Interviewer: The target is the protocatechuate 4,5-dioxygenase beta chain from Burkholderiales.

Its sequence, which may be one domain of the protein, is: MSASRRPPVELHRLISELVRNPELVARLREAPDQVHEAFGVPEDQRAQLNADPRKALRDLEVHPNLQFKYLGARGLLKLAPATISPFLEKRGPDNGSDC

The starting minibinder is: SNLSPEEERQIGIILLKRILRNLRKREEEYKKKIIEDLEILMKIFAPPKDARPMFELVKEMLKEHPDYLERWIEEQLKAFE

Co-folded model of the target and the binder:
């Protein structure tokens, strides 16, 4: 009986391995769902991660420190050296740069 | 003042190098400076809606896993250079 949301135990185990395994980080970046599946992450959690990983981590109530490790490893914490396109300078057509 | 994209990139490189230098010292007295620089970095270079959540995440990483944060900073520096 699923009386509460399942804690993301498999995802937590995956994240703990990312800290010590650069090859796993590379595989997560190239084929994230294959890594999720290999660690036994439940299918509903995998679907959430595939659709919106930032939201999935929050909805699954993953500790912020672990969210950082996962997102960093997946390459989703990249800083934008040119947040605003040089060709647009400010605003022209908003190509997703809303700041 | 208004900065060109190249000037913003150079500011990012300066911030990243300073954070990296202070991280490598592994001394408590530099944590406040690292946090201040991280906050500026996130405000300028993180997607606007993610800047605060990312800042909170990097603060936690500084506390618990500074080696991993150091590697992440190195990756960002390579991307900026």
């Amino acid at each position: 009986m699923s009386a509460s949301r399942r804690p993301p135990v498999e995802l937590h185990r995956l994240i703990s391995e990312l800290v010590r395994n650069p090859e796993l980080v590379a595989r997560l970046r190239e084929a994230p769902d294959q890594v999720h599946e290999a660690f036994g992450v439940p299918e509903d959690q995998r679907a959430q991660l595939n659709a919106d990983p930032r939201k999935a981590l929050r909805d699954l109530e993953v500790h912020p420190n672990l969210q950082f490790k996962y997102l960093g490893a997946r390459g989703l914490l990249k800083l934008a050296p040119a947040t605003i396109s040089p060709f647009l300078e400010k605003r022209g057509p908003d190509n997703g740069s809303d700041c | 003042s208004n900065l060109s994209p190249e000037e913003e990139r150079q500011i990012g490189i300066i911030l990243l190098k300073r954070i990296l230098r202070n991280l490598r010292k592994r001394e408590e007295e530099y944590k406040k400076k690292i946090i201040e620089d991280l906050e500026i970095l996130m405000k300028i270079f993180a997607p606007p809606k993610d800047a605060r959540p990312m800042f909170e995440l990097v603060k936690e990483m500084l506390k618990e896993h500074p080696d991993y944060l150091e590697r992440w900073i190195e990756e960002q520096l390579k991307a900026f250079e």

All the structures and binding effects we discuss are predicted by computer, and none is measured in a laboratory.

What does A79I, in the binder's fourth helix, do?

Designer: It leaves predicted binding about the same, so the starting design remains our template, the best design so far and the one each change is made on. The binder's Ala79 only grazes the target's Pro81, and isoleucine makes no lasting contact at all. The extra hydrophobic bulk seems to find nothing to cover.

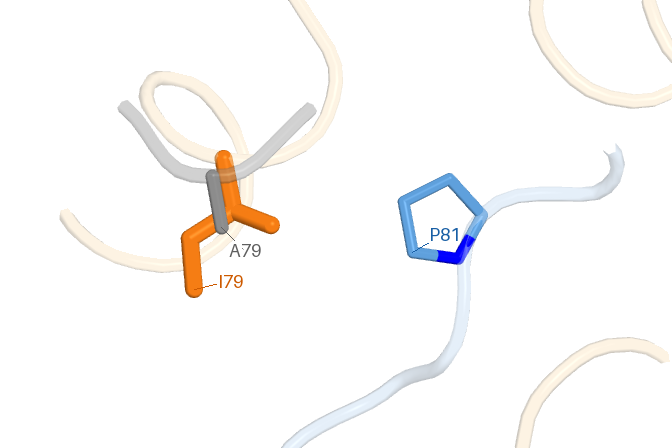
A79I is shown beside the target's Pro81, with the old side chain in gray, the new one in orange and the target in blue. Throughout, dashed lines are the polar contacts of just the one model drawn; the description keeps to bonds found in a majority of the models.

Interviewer: What about E60K, in the third helix?

Designer: That mutant is about level with the template by the score, and is not kept. The binder's Glu60 has no stable partner on the target, while lysine rests against the target's Pro64. Reversing the charge and adding this contact make little net difference.

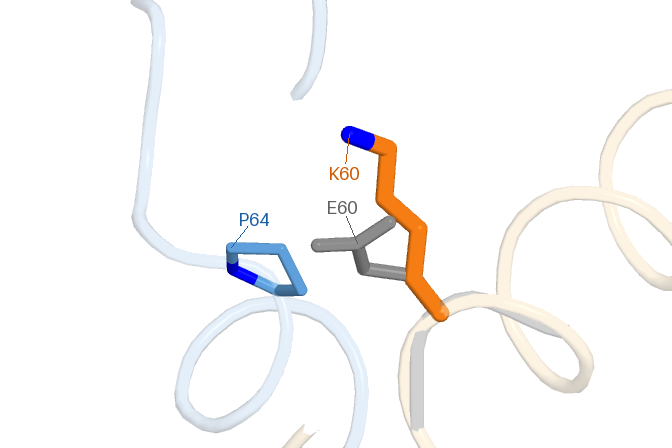
E60K is shown with the target's Pro64, with the old binder superimposed on the new pose.

Interviewer: And an aromatic ring at the same position, E60Y?

Designer: Predicted binding is again essentially unchanged, and the template stays. Tyrosine reaches both Pro64 and Asn65 of the target. Since acidic, basic and aromatic side chains fare alike, this is probably a rim position, where touching the target adds little.

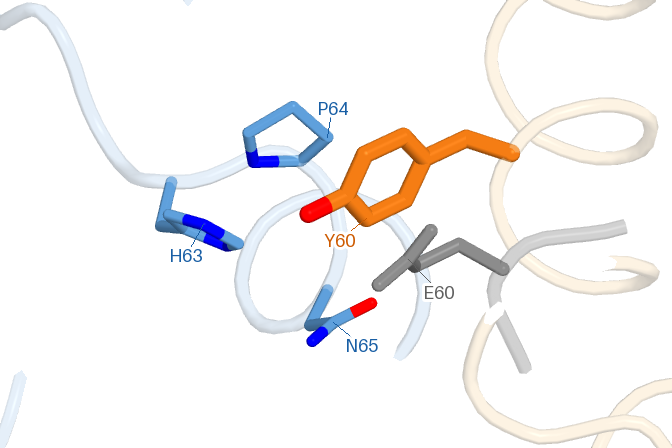
E60Y is shown with the target's His63, Pro64 and Asn65.

Interviewer: How do P48M and M54G fare together?

Designer: They give a poorer predicted binder, and neither is kept. Both sit in the binder's third helix, where Pro48 makes no steady contact and Met54 lies against the target's Leu77. The mutant cannot be placed reliably on the target, so its contacts are unknown. Glycine removes a hydrophobic side chain and tends to loosen helices, but losing the proline could matter too.

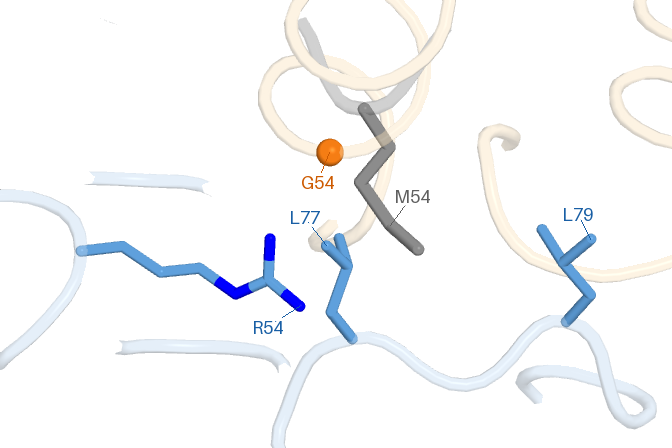
M54G is shown with the target's Arg54, Leu77 and Leu79.

Interviewer: What happens with F45H, in the second helix?

Designer: It is predicted to strengthen binding, and this mutant becomes the template. The binder's Phe45 lies against Leu79 and Pro81 in a target loop, and its backbone hydrogen-bonds to that of the target's Ala80. Histidine keeps all of this and adds hydrogen bonds to the backbone of Ala80 and Pro81. A flat ring with polar nitrogens seems to suit a loop that offers both hydrophobic side chains and exposed backbone. Elsewhere, the binder's Arg9 gains a backbone hydrogen bond with the target's Pro81, and the binder's Phe80 now meets the target's Ala80.

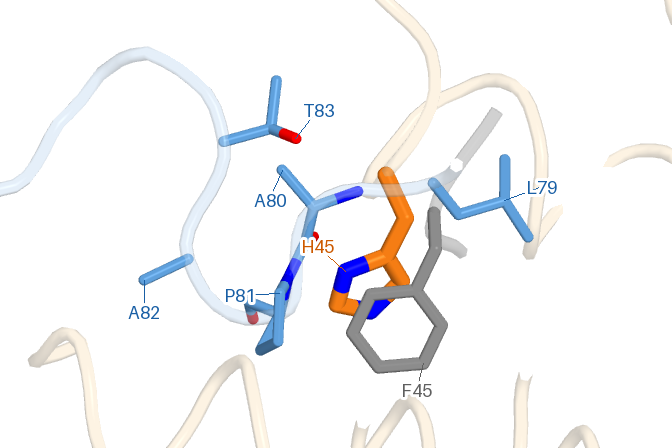
F45H is shown with the target loop from Leu79 to Thr83.

Interviewer: What comes of pairing Y68D with F80I, in the fourth helix?

Designer: The pair is far inferior by the score and is dropped. In the template, the binder's Tyr68 leans on the target's Lys69, and its Phe80 covers the target's Leu79, Ala80 and Pro81. The mutant has no dependable bound arrangement. Losing two broad aromatic surfaces is a plausible cause, though the cost cannot be divided between them.

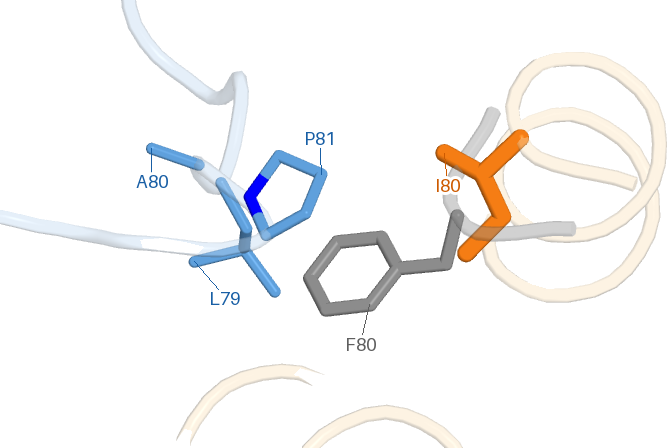
F80I is shown with the target's Leu79, Ala80 and Pro81, with the mutant superimposed on the template's pose.

Interviewer: How does L57V, in the third helix, compare?

Designer: It is predicted to weaken binding, so leucine stays. The binder's Leu57 fits against the target's Pro64, Gln67 and Phe68, whereas valine reaches only Phe68. The shorter side chain apparently cannot span this helical patch, and valine is also less favorable in a helix.

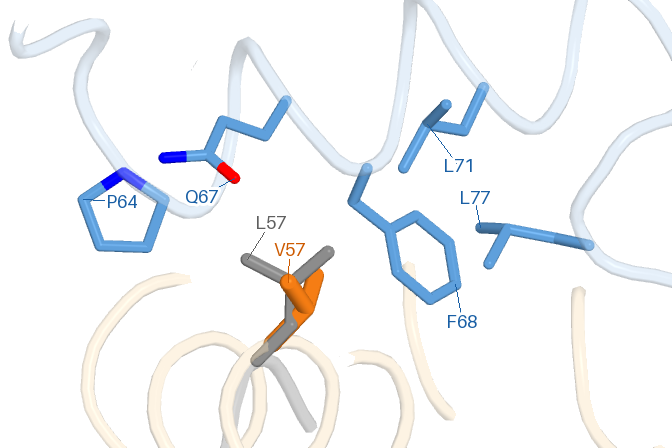
L57V is shown with the target's Pro64, Gln67, Phe68, Leu71 and Leu77.

Interviewer: What does P48N do by itself?

Designer: It makes a much poorer predicted binder and is set aside. The contacts do not explain this, because the binder's Pro48 has no steady hold on the target and the mutant's placement is uncertain. Proline may help set the backbone shape where the third helix begins, which would also fit the result for the pair containing P48M.

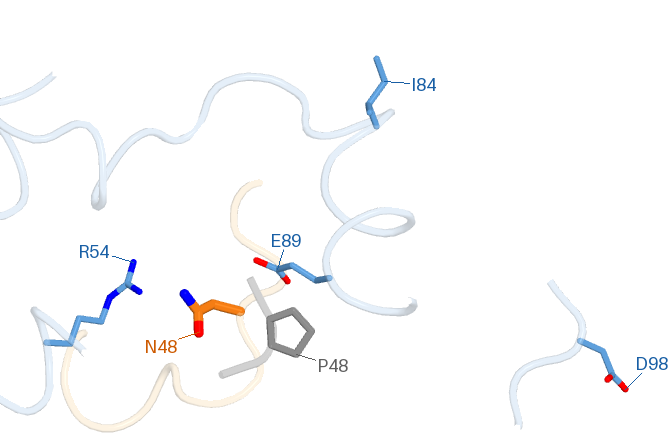
P48N is shown with the target's Arg54, Ile84, Glu89 and Asp98.

Interviewer: And D50H with V58A, both in the third helix?

Designer: This mutant is superior by the score, and both changes enter the template. The binder's Asp50 forms a salt bridge with the target's Arg54; histidine gives that up but still lies against the arginine. At binder position 58, valine and alanine each just brush the target's Phe68, while the binder's Tyr68 gains a contact with that ring. The smaller alanine might let its neighbors settle closer, but neither change is tested alone, so neither can take the credit.

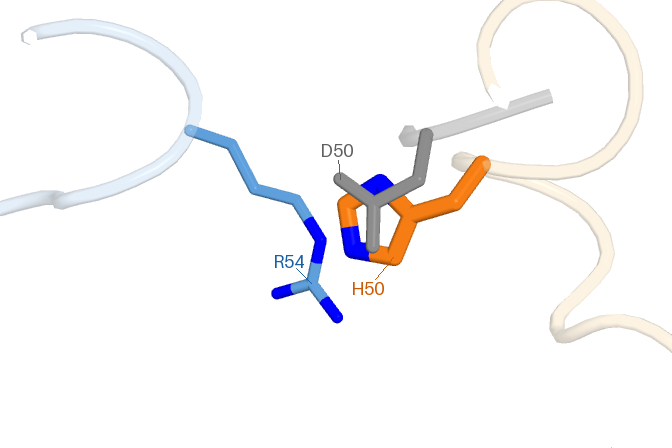
D50H is shown with the target's Arg54.

Interviewer: Further along that helix, what is the effect of M61N?

Designer: Predicted binding weakens greatly, and methionine is retained. The binder's Met61 stretches across the target's Asn65, Phe68 and Lys69, and with asparagine no trustworthy complex emerges. A short polar amide is probably a poor substitute for a flexible hydrophobic chain beside an aromatic ring.

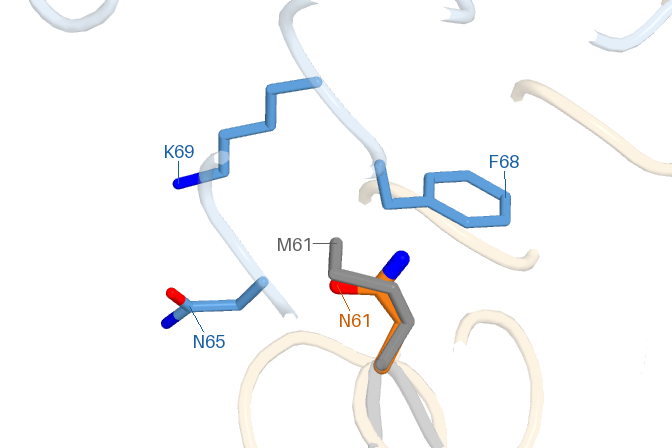
M61N is shown with the target's Asn65, Phe68 and Lys69, with the mutant overlaid on the template's pose.

Interviewer: Back in the second helix, what about H45V?

Designer: The valine mutant is a poorer predicted binder, so histidine stays. Valine keeps the contact with the target's Leu79 and the backbone pairing with Ala80, but loses the packing on Pro81 and both side-chain hydrogen bonds. The binder's first helix also loses hydrogen bonds, from Glu8 to the target's Thr83 and from Arg9 to the target's Pro81. This suggests that histidine holds the target loop where other binder residues can reach it.

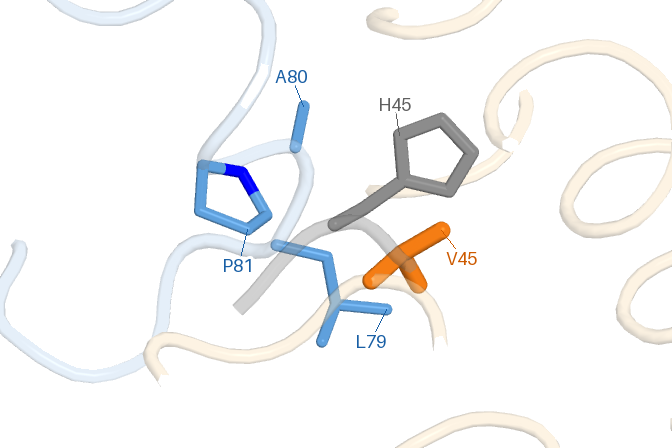
H45V is shown with the target's Leu79, Ala80 and Pro81.

Interviewer: What if L57V is combined with E60P?

Designer: By the score, that is far inferior, and it is not carried forward. In this template the binder's Leu57 touches the target's Pro64 and Gln67, and its Glu60 also touches Pro64. The mutant has no reliable docked position. L57V alone was unfavorable on an earlier template, and proline probably adds to the damage by breaking the helix's backbone hydrogen bonding, though it is not tested separately.

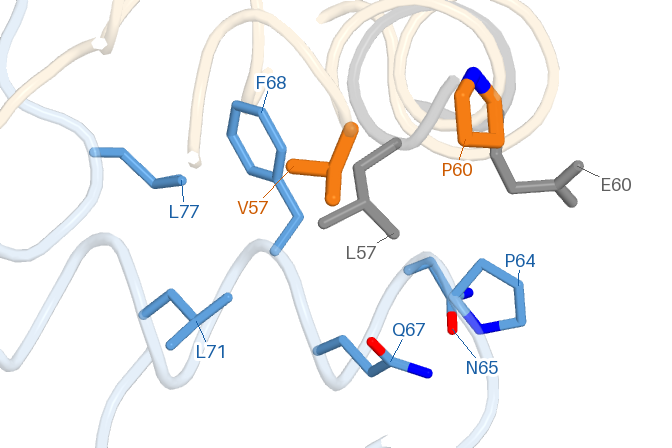
L57V and E60P are shown near the target's Pro64, Asn65, Gln67 and Phe68, with the mutant overlaid on the template's pose.

Interviewer: How does Q76M, in the fourth helix, turn out?

Designer: It is predicted to weaken binding sharply, so glutamine remains. The binder's Gln76 both rests on the target's Leu79 and hydrogen-bonds to its backbone. Methionine is similar in length but has no amide to make that bond, and the mutant cannot be positioned with confidence. The hydrogen bond is likely an important anchor.

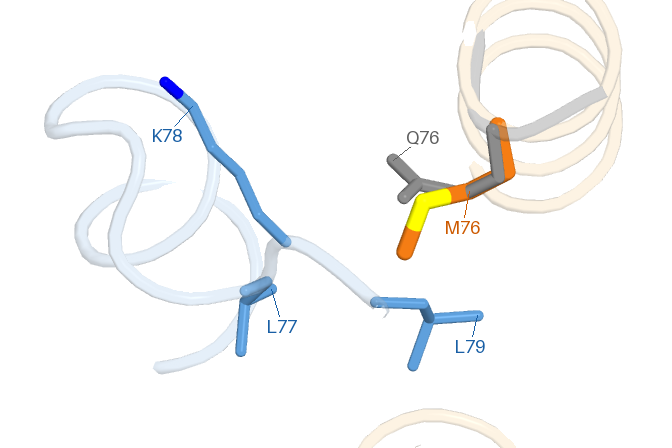
Q76M is shown with the target's Leu77, Lys78 and Leu79, with the mutant superimposed on the template's pose.

Interviewer: What about H65D, in the loop between the binder's third and fourth helices?

Designer: That gives a much better predicted binder, which becomes the template. The binder's His65 touches and hydrogen-bonds to the target's Asn65. Aspartate trades those contacts for a salt bridge with the target's Lys69, while the binder's Glu64 takes up contact with Asn65. The gain plausibly comes from giving the lysine an oppositely charged partner without leaving the asparagine uncovered.

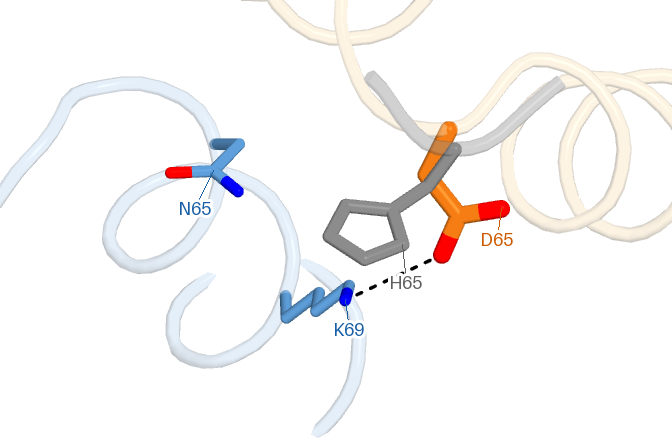
H65D is shown with the target's Asn65 and Lys69.

Interviewer: How does M61N fare on this template?

Designer: It is again far inferior by the score and is discarded. The binder's Met61 still spans the target's Asn65, Phe68 and Lys69, and the asparagine mutant again lacks a credible placement. The nearby salt bridge apparently cannot make up for the methionine's packing.

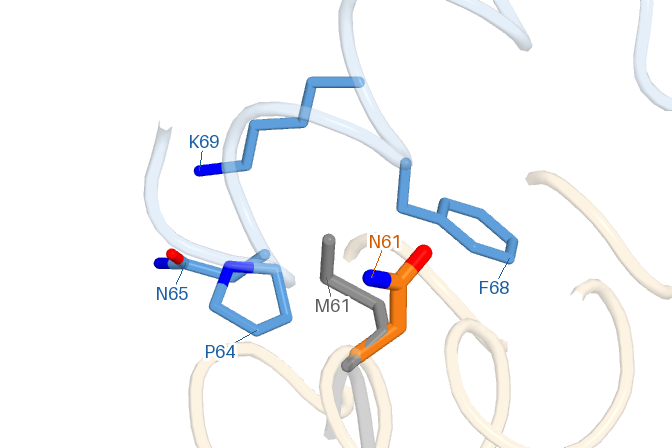
M61N is shown with the target's Pro64, Asn65, Phe68 and Lys69, with the mutant overlaid on the template's pose.

Interviewer: In the first helix, what does E8H do?

Designer: It makes no appreciable difference to predicted binding, and the template is unchanged. The binder's Glu8 hydrogen-bonds to both the side chain and the backbone of the target's Thr83, whereas histidine only skims the target's Pro81, Ala82 and Thr83. Those bonds seem dispensable, perhaps because water can readily replace them.

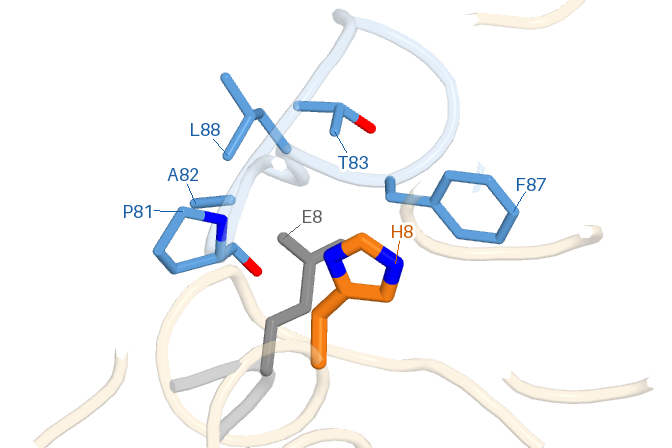
E8H is shown with the target's Pro81, Ala82, Thr83, Phe87 and Leu88.

Interviewer: And N2Y together with M42Y?

Designer: The result is a poorer predicted binder, and neither change is adopted. Position 2, near the binder's N terminus, has no stable target contact with either residue. In the second helix, Met42 lightly touches the target's Leu79. Tyrosine packs against it more fully, but the binder's Gln76 loses its own packing there. The ring may crowd a more useful neighbor, although an effect of N2Y cannot be excluded.

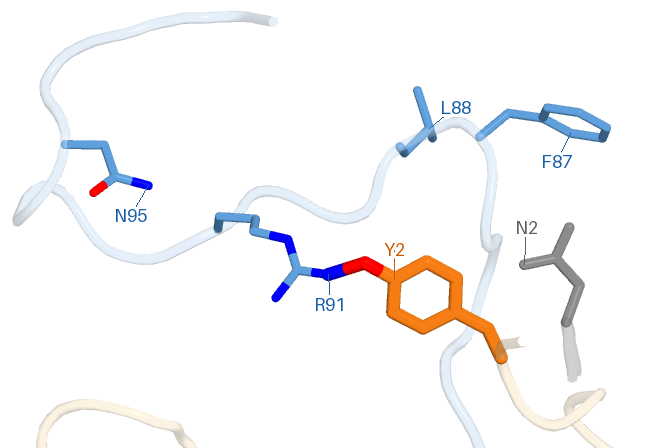
N2Y is shown with the target's Phe87, Leu88, Arg91 and Asn95.

Interviewer: What happens with a larger ring in the second helix, H45W?

Designer: Binding is predicted to weaken greatly, so histidine is kept. Tryptophan still meets the target's Leu79 and Pro81 and preserves the backbone pairing with Ala80, but histidine's two extra hydrogen bonds disappear and the binder shifts on the target. Taken with phenylalanine and valine, this suggests that the site favors a compact ring with suitably placed polar atoms.

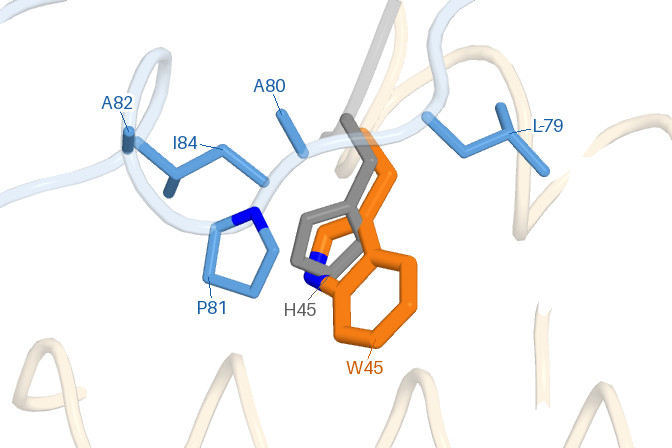
H45W is shown with the target's Leu79, Ala80, Pro81, Ala82 and Ile84.

Interviewer: And L57F, in the third helix?

Designer: That mutant is far inferior by the score, and leucine stays. Phenylalanine keeps leucine's contacts with the target's Pro64, Gln67 and Phe68 and adds Leu71. Meanwhile, the binder's Tyr68 picks up the target's Val19, and the binder's Leu69 loses the target's Phe68. The bulkier ring may disturb the fit around Phe68, so touching more of the target need not help.

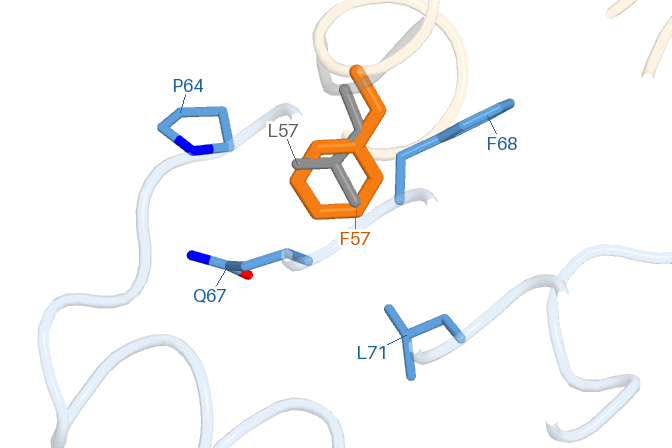
L57F is shown with the target's Pro64, Gln67, Phe68 and Leu71.

Interviewer: Which design comes out best overall?

Designer: The template carrying F45H, D50H, V58A and H65D. It is a far better predicted binder than the starting design, and its interface is modelled with confidence.

Its sequence is: SNLSPEEERQIGIILLKRILRNLRKREEEYKKKIIEDLEILMKIHAPPKHARPMFELAKEMLKEDPDYLERWIEEQLKAFE

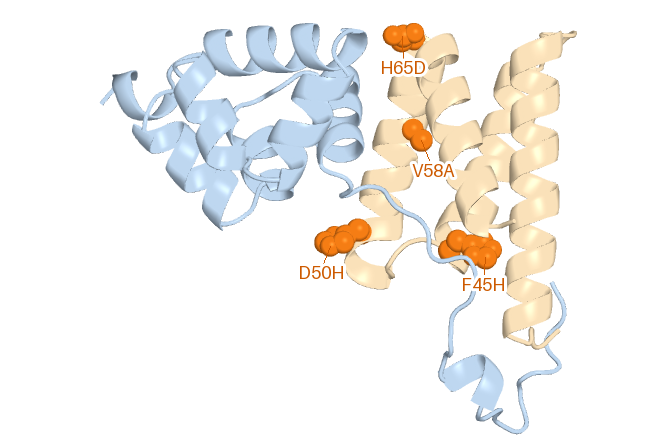
The whole final complex is shown with the target in pale blue, the binder in pale orange and the side chains that differ from the start as orange spheres.

Interviewer: So what does this target want from a binder?

Designer: The predictions favor a hold on two regions. One is the target loop from Leu77 to Pro81, which suits hydrophobic packing combined with hydrogen bonds to its backbone. The binder's His45 and Gln76 each supply both, and its Leu41, Met54, Trp72 and Phe80 add nonpolar cover, although those four are not tested individually.

The other is the target helix from Pro64 to Lys69, around Phe68. Here the predictions favor a medium-sized leucine at binder position 57, a long hydrophobic methionine at 61 and an aspartate at 65 to pair with the target's Lys69, with the binder's Tyr68 packed alongside. They also favor histidine at binder position 50 and alanine at 58 as a pair, and proline at 48 even without a target contact.

They argue against shrinking or enlarging the binder's Leu57, putting valine or tryptophan at 45, making 61 short and polar, removing the amide at 76, or replacing the aromatic rings at 68 and 80 together. Glycine or proline in the middle of the third helix is suspect too, though each appears only in a double mutant. The single changes at binder positions 8, 60 and 79 hardly move predicted binding, so the fit at the two main regions appears to matter more than extra contacts at the rim.